Reshaping a nanobody against immunity protein Imm2

The target, Imm2 from Pseudomonadota: MTEDRVTYGEIRAWFLGSYYSYCRGKLSDKSPWTEGESEVGYAYMELENSFDMPVEKLMLEVLTLVLSAGRSSKAVEKYHLDIISELLKEIDISSALAGLPSEEAAELRTDLKVLGLY

The starting nanobody: QVQLQESGGGLVQAGGSLRVSCAASGRTSYIKATAWFRQAPGKEREFLAAMRVDDDALYGDSVRGRFTISRDYAKNSVDLQLDGLRPEDTAVYYCAAQRSFWLTPRERFYRYWGQGTQVTVSS

The predicted pose of the binder on its target:
Amino acid sequence: MTEDRVTYGEIRAWFLGSYYSYCRGKLSDKSPWTEGESEVGYAYMELENSFDMPVEKLMLEVLTLVLSAGRSSKAVEKYHLDIISELLKEIDISSALAGLPSEEAAELRTDLKVLGLY
Amino acid sequence: QVQLQESGGGLVQAGGSLRVSCAASGRTSYIKATAWFRQAPGKEREFLAAMRVDDDALYGDSVRGRFTISRDYAKNSVDLQLDGLRPEDTAVYYCAAQRSFWLTPRERFYRYWGQGTQVTVSS
Repeated sequence: MTEDRVTYGEIRAWFLGSYYSYCRGKLSDKSPWTEGESEVGYAYMELENSFDMPVEKLMLEVLTLVLSAGRSSKAVEKYHLDIISELLKEIDISSALAGLPSEEAAELRTDLKVLGLY
Repeated sequence: QVQLQESGGGLVQAGGSLRVSCAASGRTSYIKATAWFRQAPGKEREFLAAMRVDDDALYGDSVRGRFTISRDYAKNSVDLQLDGLRPEDTAVYYCAAQRSFWLTPRERFYRYWGQGTQVTVSS
């Protein structure tokens, strides 16, 4: 298997690291937060321009929706689903899953099923 | 490829009001949110308000209740109504736009910026 491709687990680790950093910052009062700011939104924004491969972008979009489930507006959900829809025109999901370590493929498959995309 | 142009600045007496407007041109489909910031001499740029393309809005705590962000559909602009103005509101007011659908007060996420419009509040 190729180990030079970014995996789902690696993207999740980066996303959650950023997410938790924002959560800790909010609690510390070091940088006052305006009502309406979103830790998930910031984690997404830090990473949204970091990946060139469509499959990596898809993984980020899937993680964002799963982690924001029930906590984001319908408009935000639609925005990300529209991006996923465009990415799926370029991505063979079966090939993407086969290219991941089996544990990470199972995780991505589960997340896709949660979103109704698999 | 997005240009932003502010208008509506000027001189006003304390207690007065002004409306500043932000018009966008170029590839405006890139814009998902438009914000207003200000910068007084010698101070850091300060977030005032932002509006997303679906009209959801975010306000800075210091201006909540005094400033109102809105979309003018006739002019196709994003406006900031400045009420109850005080001399300390004197600043250059900047329009900024971002490509992300997530609202934020943090200027580092705004890619496009206007030249600014001066608002001066006399005592």

The site is mostly helical, running through the target's Tyr42, Met45 and Glu46 and its Ala75, Val76, Tyr79 and His80, beside a loop carrying Thr34 and Glu37. The nanobody, numbered sequentially, meets it mainly through CDR3. Every structure, gain and loss here is a computational estimate, not a measurement. Each step alters the baseline, the best nanobody so far.

What would you expect from valine in place of Ile31, lysine in place of Leu58 and alanine in place of Phe101? Ile31 has no steady contact, Leu58 touches the target's Thr34, and Phe101 covers its Ala75, Val76 and Tyr79. Predicted binding weakens greatly. No reliable pose emerges, and the three effects cannot be separated.

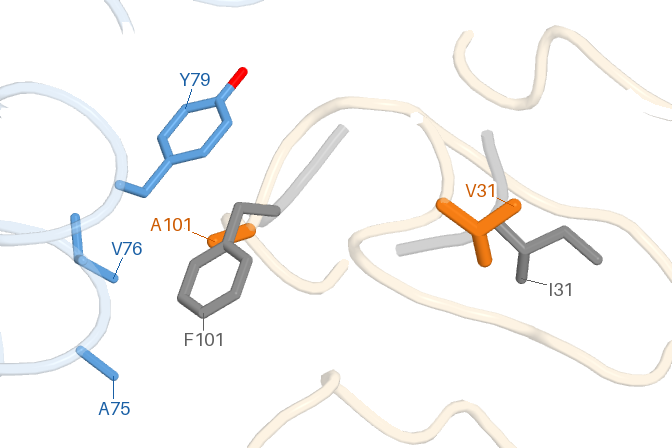
Alanine at 101 and valine at 31 with target Ala75, Val76 and Tyr79; old side chains are gray, new ones orange and target residues blue. The close-ups each come from a single predicted structure, whose polar contacts are dashed; the text follows the consensus of the predictions, so the two can differ.

Would arginine in place of Tyr59, tyrosine in place of Phe101 and tryptophan in place of Phe109 make a stronger or weaker candidate? Tyr59 grazes the target's Thr34, Phe101 covers the same patch, and Phe109 lies against target Tyr42, Met45 and Glu46. Much weaker, the prediction suggests, with no dependable pose. Tryptophan may crowd its site, but it is not tested alone.

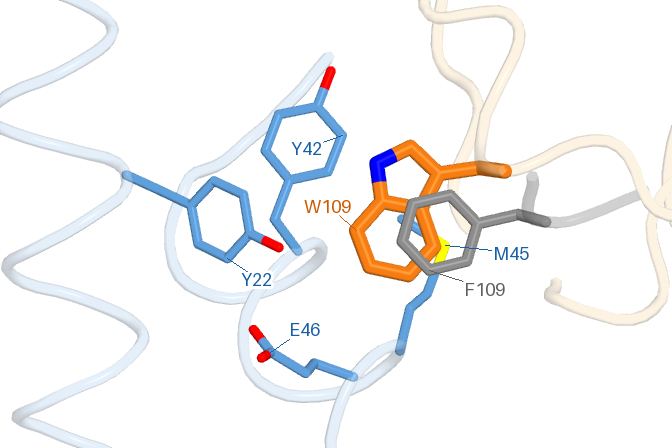
Tryptophan at 109 with target Tyr42, Met45 and Glu46.

True or false: histidine in place of Leu58, histidine in place of Trp102 and leucine in place of Thr104 weaken predicted binding? Leu58 touches the target's Thr34. Trp102 nestles among target Gly41, Met45 and Val76 and hydrogen-bonds to His80, while Thr104 hydrogen-bonds to target Tyr42. True, and severely. The placement becomes uncertain, perhaps because histidine fills less space than tryptophan and leucine lacks threonine's hydroxyl.

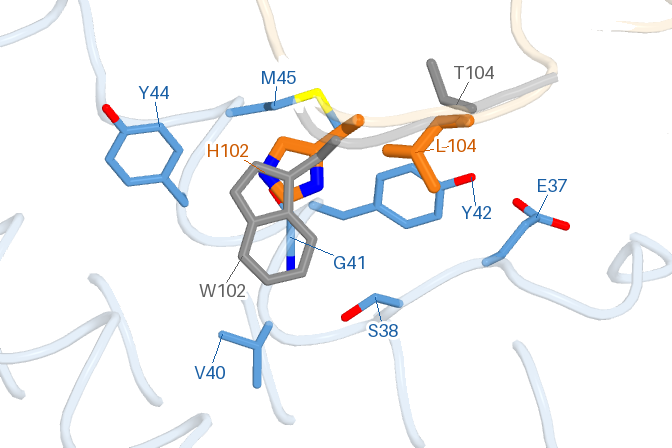
Histidine at 102 and leucine at 104, overlaid on the baseline pose, with target Gly41, Tyr42 and Met45.

What might tyrosine in place of Leu58, tryptophan in place of Phe101, phenylalanine in place of Trp102 and asparagine in place of Arg106 do? The first three hold the contacts just described, and Arg106 forms a salt bridge with the target's Glu37. They sharply weaken predicted binding, leaving no trustworthy pose. Removing both the tryptophan's hydrogen-bond donor at 102 and the arginine's charge could contribute.

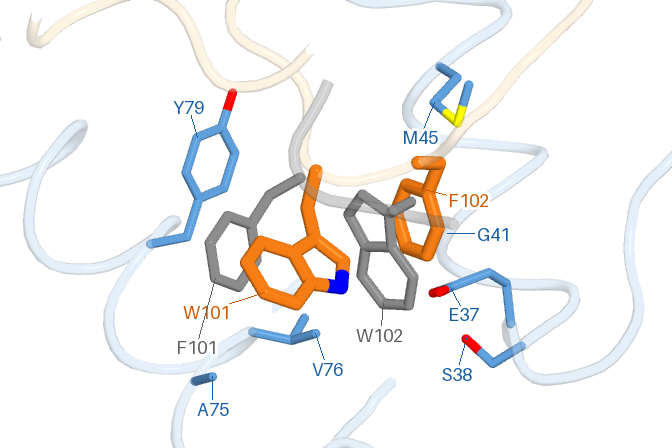
Phenylalanine at 102 and tryptophan at 101 with target Gly41, Met45, Val76 and Tyr79.

Is the candidate stronger or weaker with isoleucine in place of Ser100, tyrosine in place of Pro105 and phenylalanine in place of Arg106? Ser100 touches the target's Met45, and the other two meet its Glu37. Far weaker, by prediction, and its position is unresolved. Two aromatic rings may suit that acidic neighbor poorly.

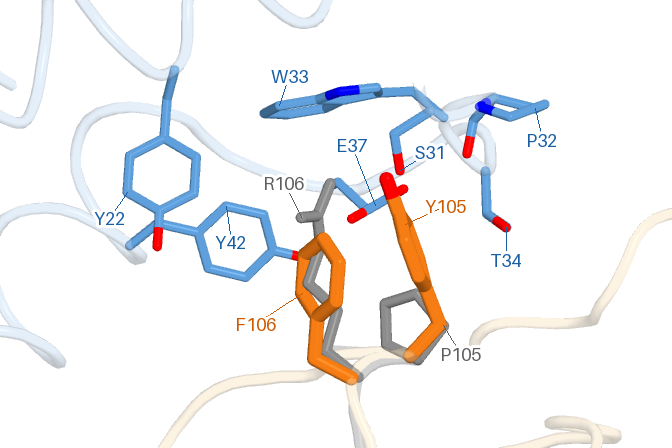
Phenylalanine at 106 and tyrosine at 105, overlaid on the baseline pose, with target Thr34, Glu37 and Tyr42.

True or false: predicted binding falls with serine in place of Arg99, tyrosine in place of Phe101, phenylalanine in place of Leu103 and leucine in place of Pro105? Arg99 grazes the target's Tyr79, Phe101 covers its Ala75, Val76 and Tyr79, Leu103 has no steady partner, and Pro105 touches its Glu37.

False: it strengthens, and all four enter the baseline. Ser99 makes a backbone hydrogen bond with target Tyr79, Tyr101 keeps the old contacts, and Phe103 only brushes the surface. Leu105 rests against target Pro32, Thr34 and Glu37, with backbone hydrogen bonds to Glu37 and Tyr42. Replacing proline frees a backbone NH, which may help, though the credit is shared.

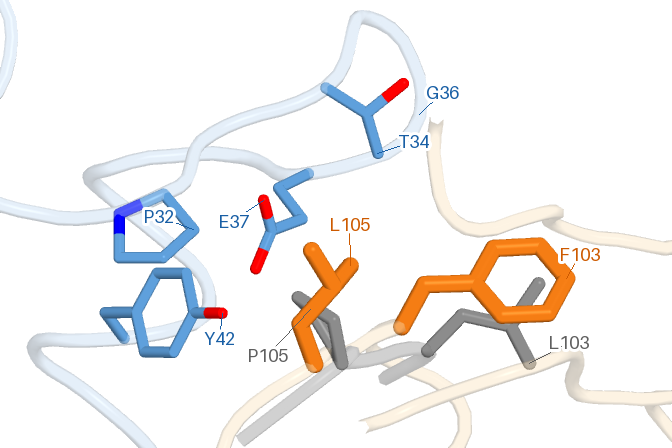
Leucine at 105 and phenylalanine at 103 with target Pro32, Thr34, Glu37 and Tyr42.

What would you expect from valine in place of Tyr101, whose ring covers the target's Ala75, Val76 and Tyr79? Predicted binding strengthens, and valine is carried forward. It still touches target Val76 and Tyr79. Meanwhile, in CDR2, Arg52 hydrogen-bonds to target Ser73, Asp54 reaches Ala75, and Tyr59 gains a backbone hydrogen bond with Thr34. A smaller side chain may let that loop settle closer.

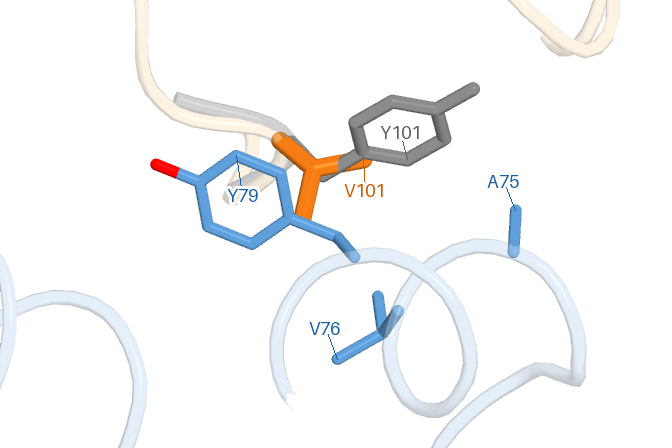
Valine at 101 with target Ala75, Val76 and Tyr79.

Would lysine in place of Leu58, now touching the target's Thr34 and Gly36, give a stronger or weaker candidate? Much weaker, the model suggests, with no convincing pose. This stretch of target loop probably prefers compact nonpolar packing to a long charged chain, despite its nearby glutamates.

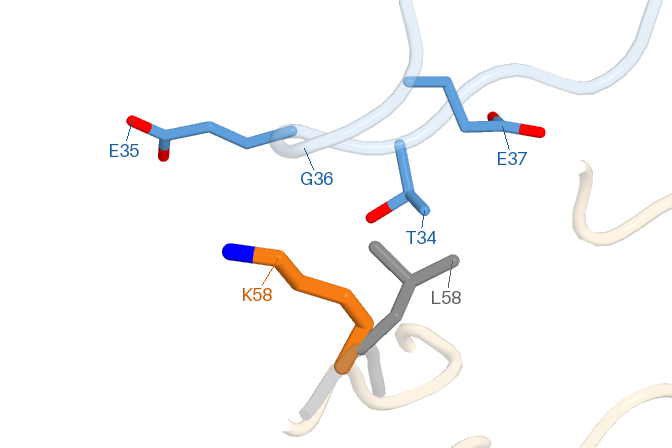
Lysine at 58, overlaid on the baseline pose, with target Thr34, Glu35, Gly36 and Glu37.

True or false: proline in place of Leu105 weakens predicted binding? Leucine lies along the target's Pro32, Trp33, Thr34 and Glu37, with a backbone hydrogen bond to Glu37. True, drastically, and no clear pose remains. Proline stiffens the loop and cannot donate a backbone hydrogen bond, likely reasons why this single reversal costs so much.

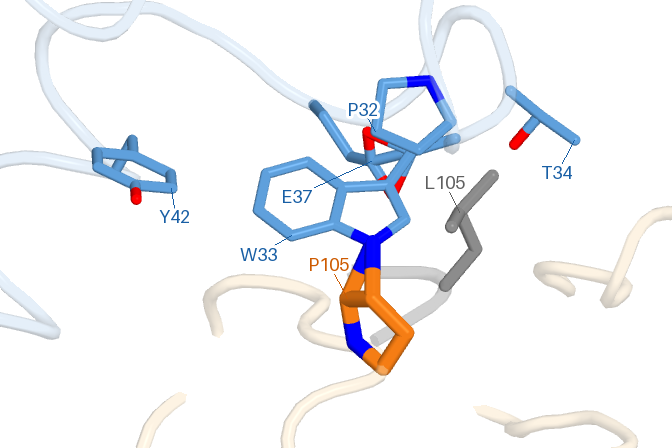
Proline at 105 with target Pro32, Trp33, Thr34 and Glu37.

What might follow from leucine in place of Lys32, lysine in place of Leu58, methionine in place of Phe103 and arginine in place of Phe109? Lys32 touches the target's Tyr79, Leu58 its Thr34 and Gly36, Phe103 grazes its surface, and Phe109 covers its Tyr42, Met45 and Glu46.

Predicted binding drops steeply. The pose shifts, and Arg109 gains a salt bridge with target Glu48 but leaves Tyr42. Lys58 slips off target Thr34, which also loses hydrogen bonds from the nanobody's Tyr59, Asp61 and Arg64. Lysine, already costly alone, may explain part of the decline.

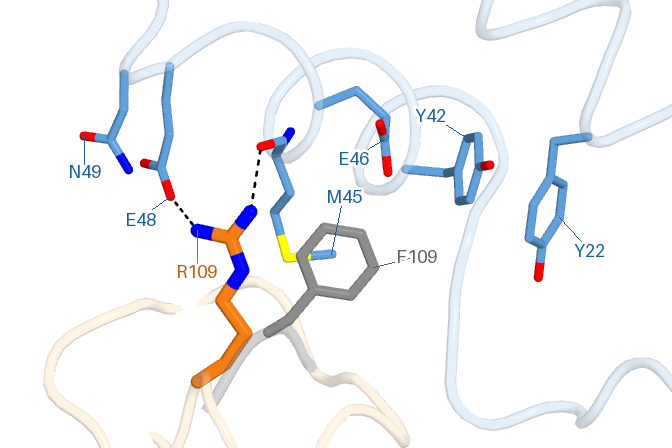
Arginine at 109 with target Tyr42, Met45, Glu46 and Glu48.

Is the candidate stronger or weaker with lysine in place of Leu58, serine in place of Gln98, valine in place of Thr104 and threonine in place of Leu105? Both leucines rest on the target's Thr34 loop, Gln98 grazes its Met45, and Thr104 hydrogen-bonds to its Tyr42. Far weaker, as modelled, without a reliable pose. Lys58 is again suspect, and valine cannot make threonine's side-chain hydrogen bond.

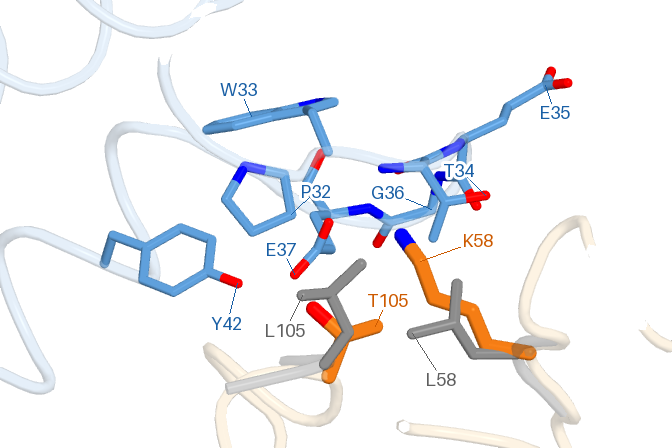
Threonine at 105 and lysine at 58, overlaid on the baseline pose, with target Thr34, Gly36 and Glu37.

True or false: leucine in place of Lys32, methionine in place of Val101 and valine in place of Thr104 weaken predicted binding? Lys32 and Val101 touch the target's Tyr79, and Thr104 bonds to its Tyr42. True, by a wide margin, and the placement is uncertain. Valine matches threonine's shape, so the missing hydroxyl is a plausible but unproven cause.

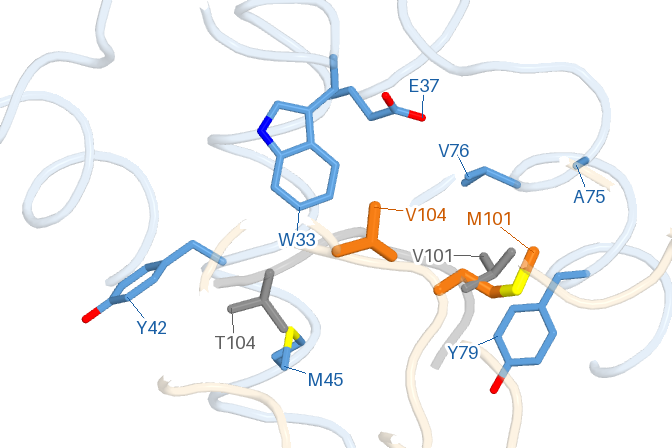
Methionine at 101 and valine at 104 with target Tyr42, Met45, Val76 and Tyr79.

What would you expect from leucine in place of Phe103, threonine in place of Leu105 and lysine in place of Arg108? Phe103 skims the surface, Leu105 lines the target's loop, and Arg108 bonds to its Tyr22 and Glu46. Predicted binding weakens greatly. Lys108 keeps the salt bridge to target Glu46 but loses Tyr22. Thr105 keeps its backbone bond but covers less of the loop, and the hydrogen bonds to target Thr34 disappear. These losses may add up.

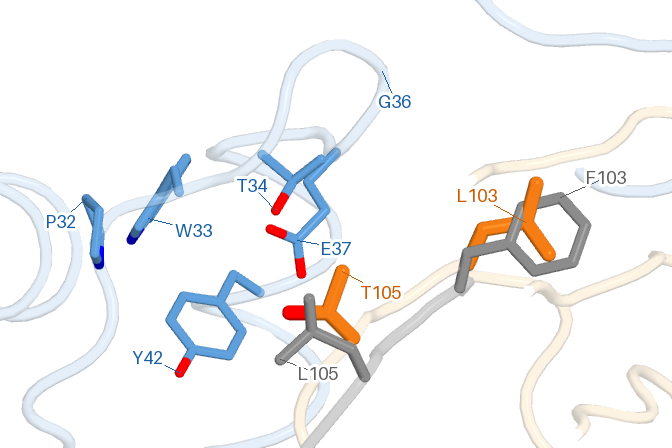
Threonine at 105 and leucine at 103 with target Thr34, Gly36 and Glu37.

Would glycine in place of Arg52, arginine in place of Ser99, isoleucine in place of Val101 and threonine in place of Leu105 strengthen or weaken the candidate? Arg52 bonds to the target's Ser73, Ser99 and Val101 meet its Tyr79, and Leu105 lines its loop. It looks much weaker in the prediction. Arg99 and Ile101 preserve their contacts, and Thr105 adds a hydrogen bond to target Glu37. However, Gly52 has no steady contact and Asp54 leaves target Ala75, suggesting a looser CDR2.

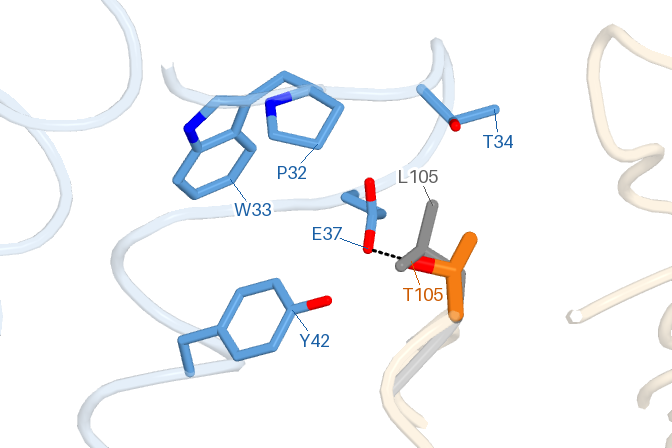
Threonine at 105 with target Thr34, Glu37 and Tyr42.

True or false: valine in place of Ser100, alanine in place of Val101 and serine in place of Leu105 weaken predicted binding? Ser100 touches the target's Met45, Val101 its Val76 and Tyr79, and Leu105 its loop.

False: it strengthens, and all three are kept. Val100 spans target Tyr44, Met45 and Tyr79, plausibly improving nonpolar packing. Ala101 retains valine's partners, so alanine can be tolerated here despite the first step. Ser105 hydrogen-bonds to target Glu37 through side chain and backbone, and to Tyr42 through backbone. The hydrogen bonds to target Thr34 vanish here too, so their loss alone does not explain the earlier declines.

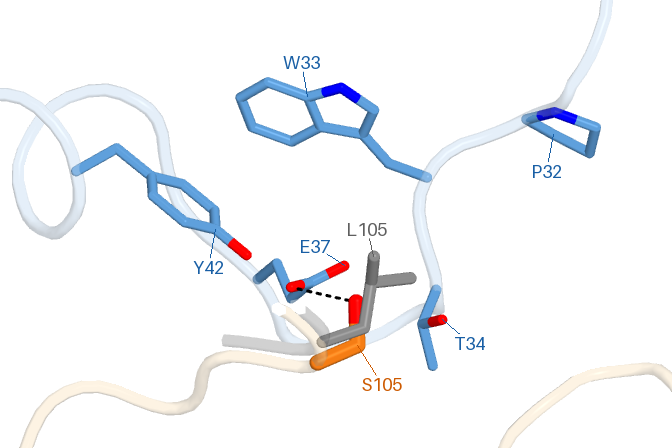
Serine at 105 with target Glu37 and Tyr42.

This design is the best overall, with a confidently modelled interface and far stronger predicted binding than the start. Its substitutions are Ser99, Val100, Ala101, Phe103 and Ser105.

The final sequence: QVQLQESGGGLVQAGGSLRVSCAASGRTSYIKATAWFRQAPGKEREFLAAMRVDDDALYGDSVRGRFTISRDYAKNSVDLQLDGLRPEDTAVYYCAAQSVAWFTSRERFYRYWGQGTQVTVSS

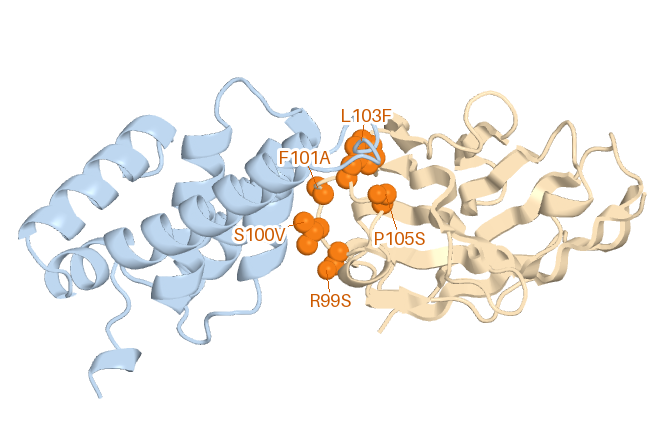
The final complex, with the target pale blue, the nanobody pale orange and side chains that differ from the start as orange spheres.

The predictions favor a CDR3 that covers the target's helices with Trp102, Phe109 and small nonpolar side chains at 100 and 101. They favor polar partners alongside: Thr104 for target Tyr42, Arg108 for Tyr22 and Glu46, and a free backbone NH at 105, from serine or leucine, for Glu37. In CDR2, they favor Leu58 against the target's loop and Arg52 against its Ser73. The clearest things to avoid are lysine at 58 and proline at 105, and valine is preferred over tyrosine at 101. The remaining preferences are less certain, because those positions change only in combination.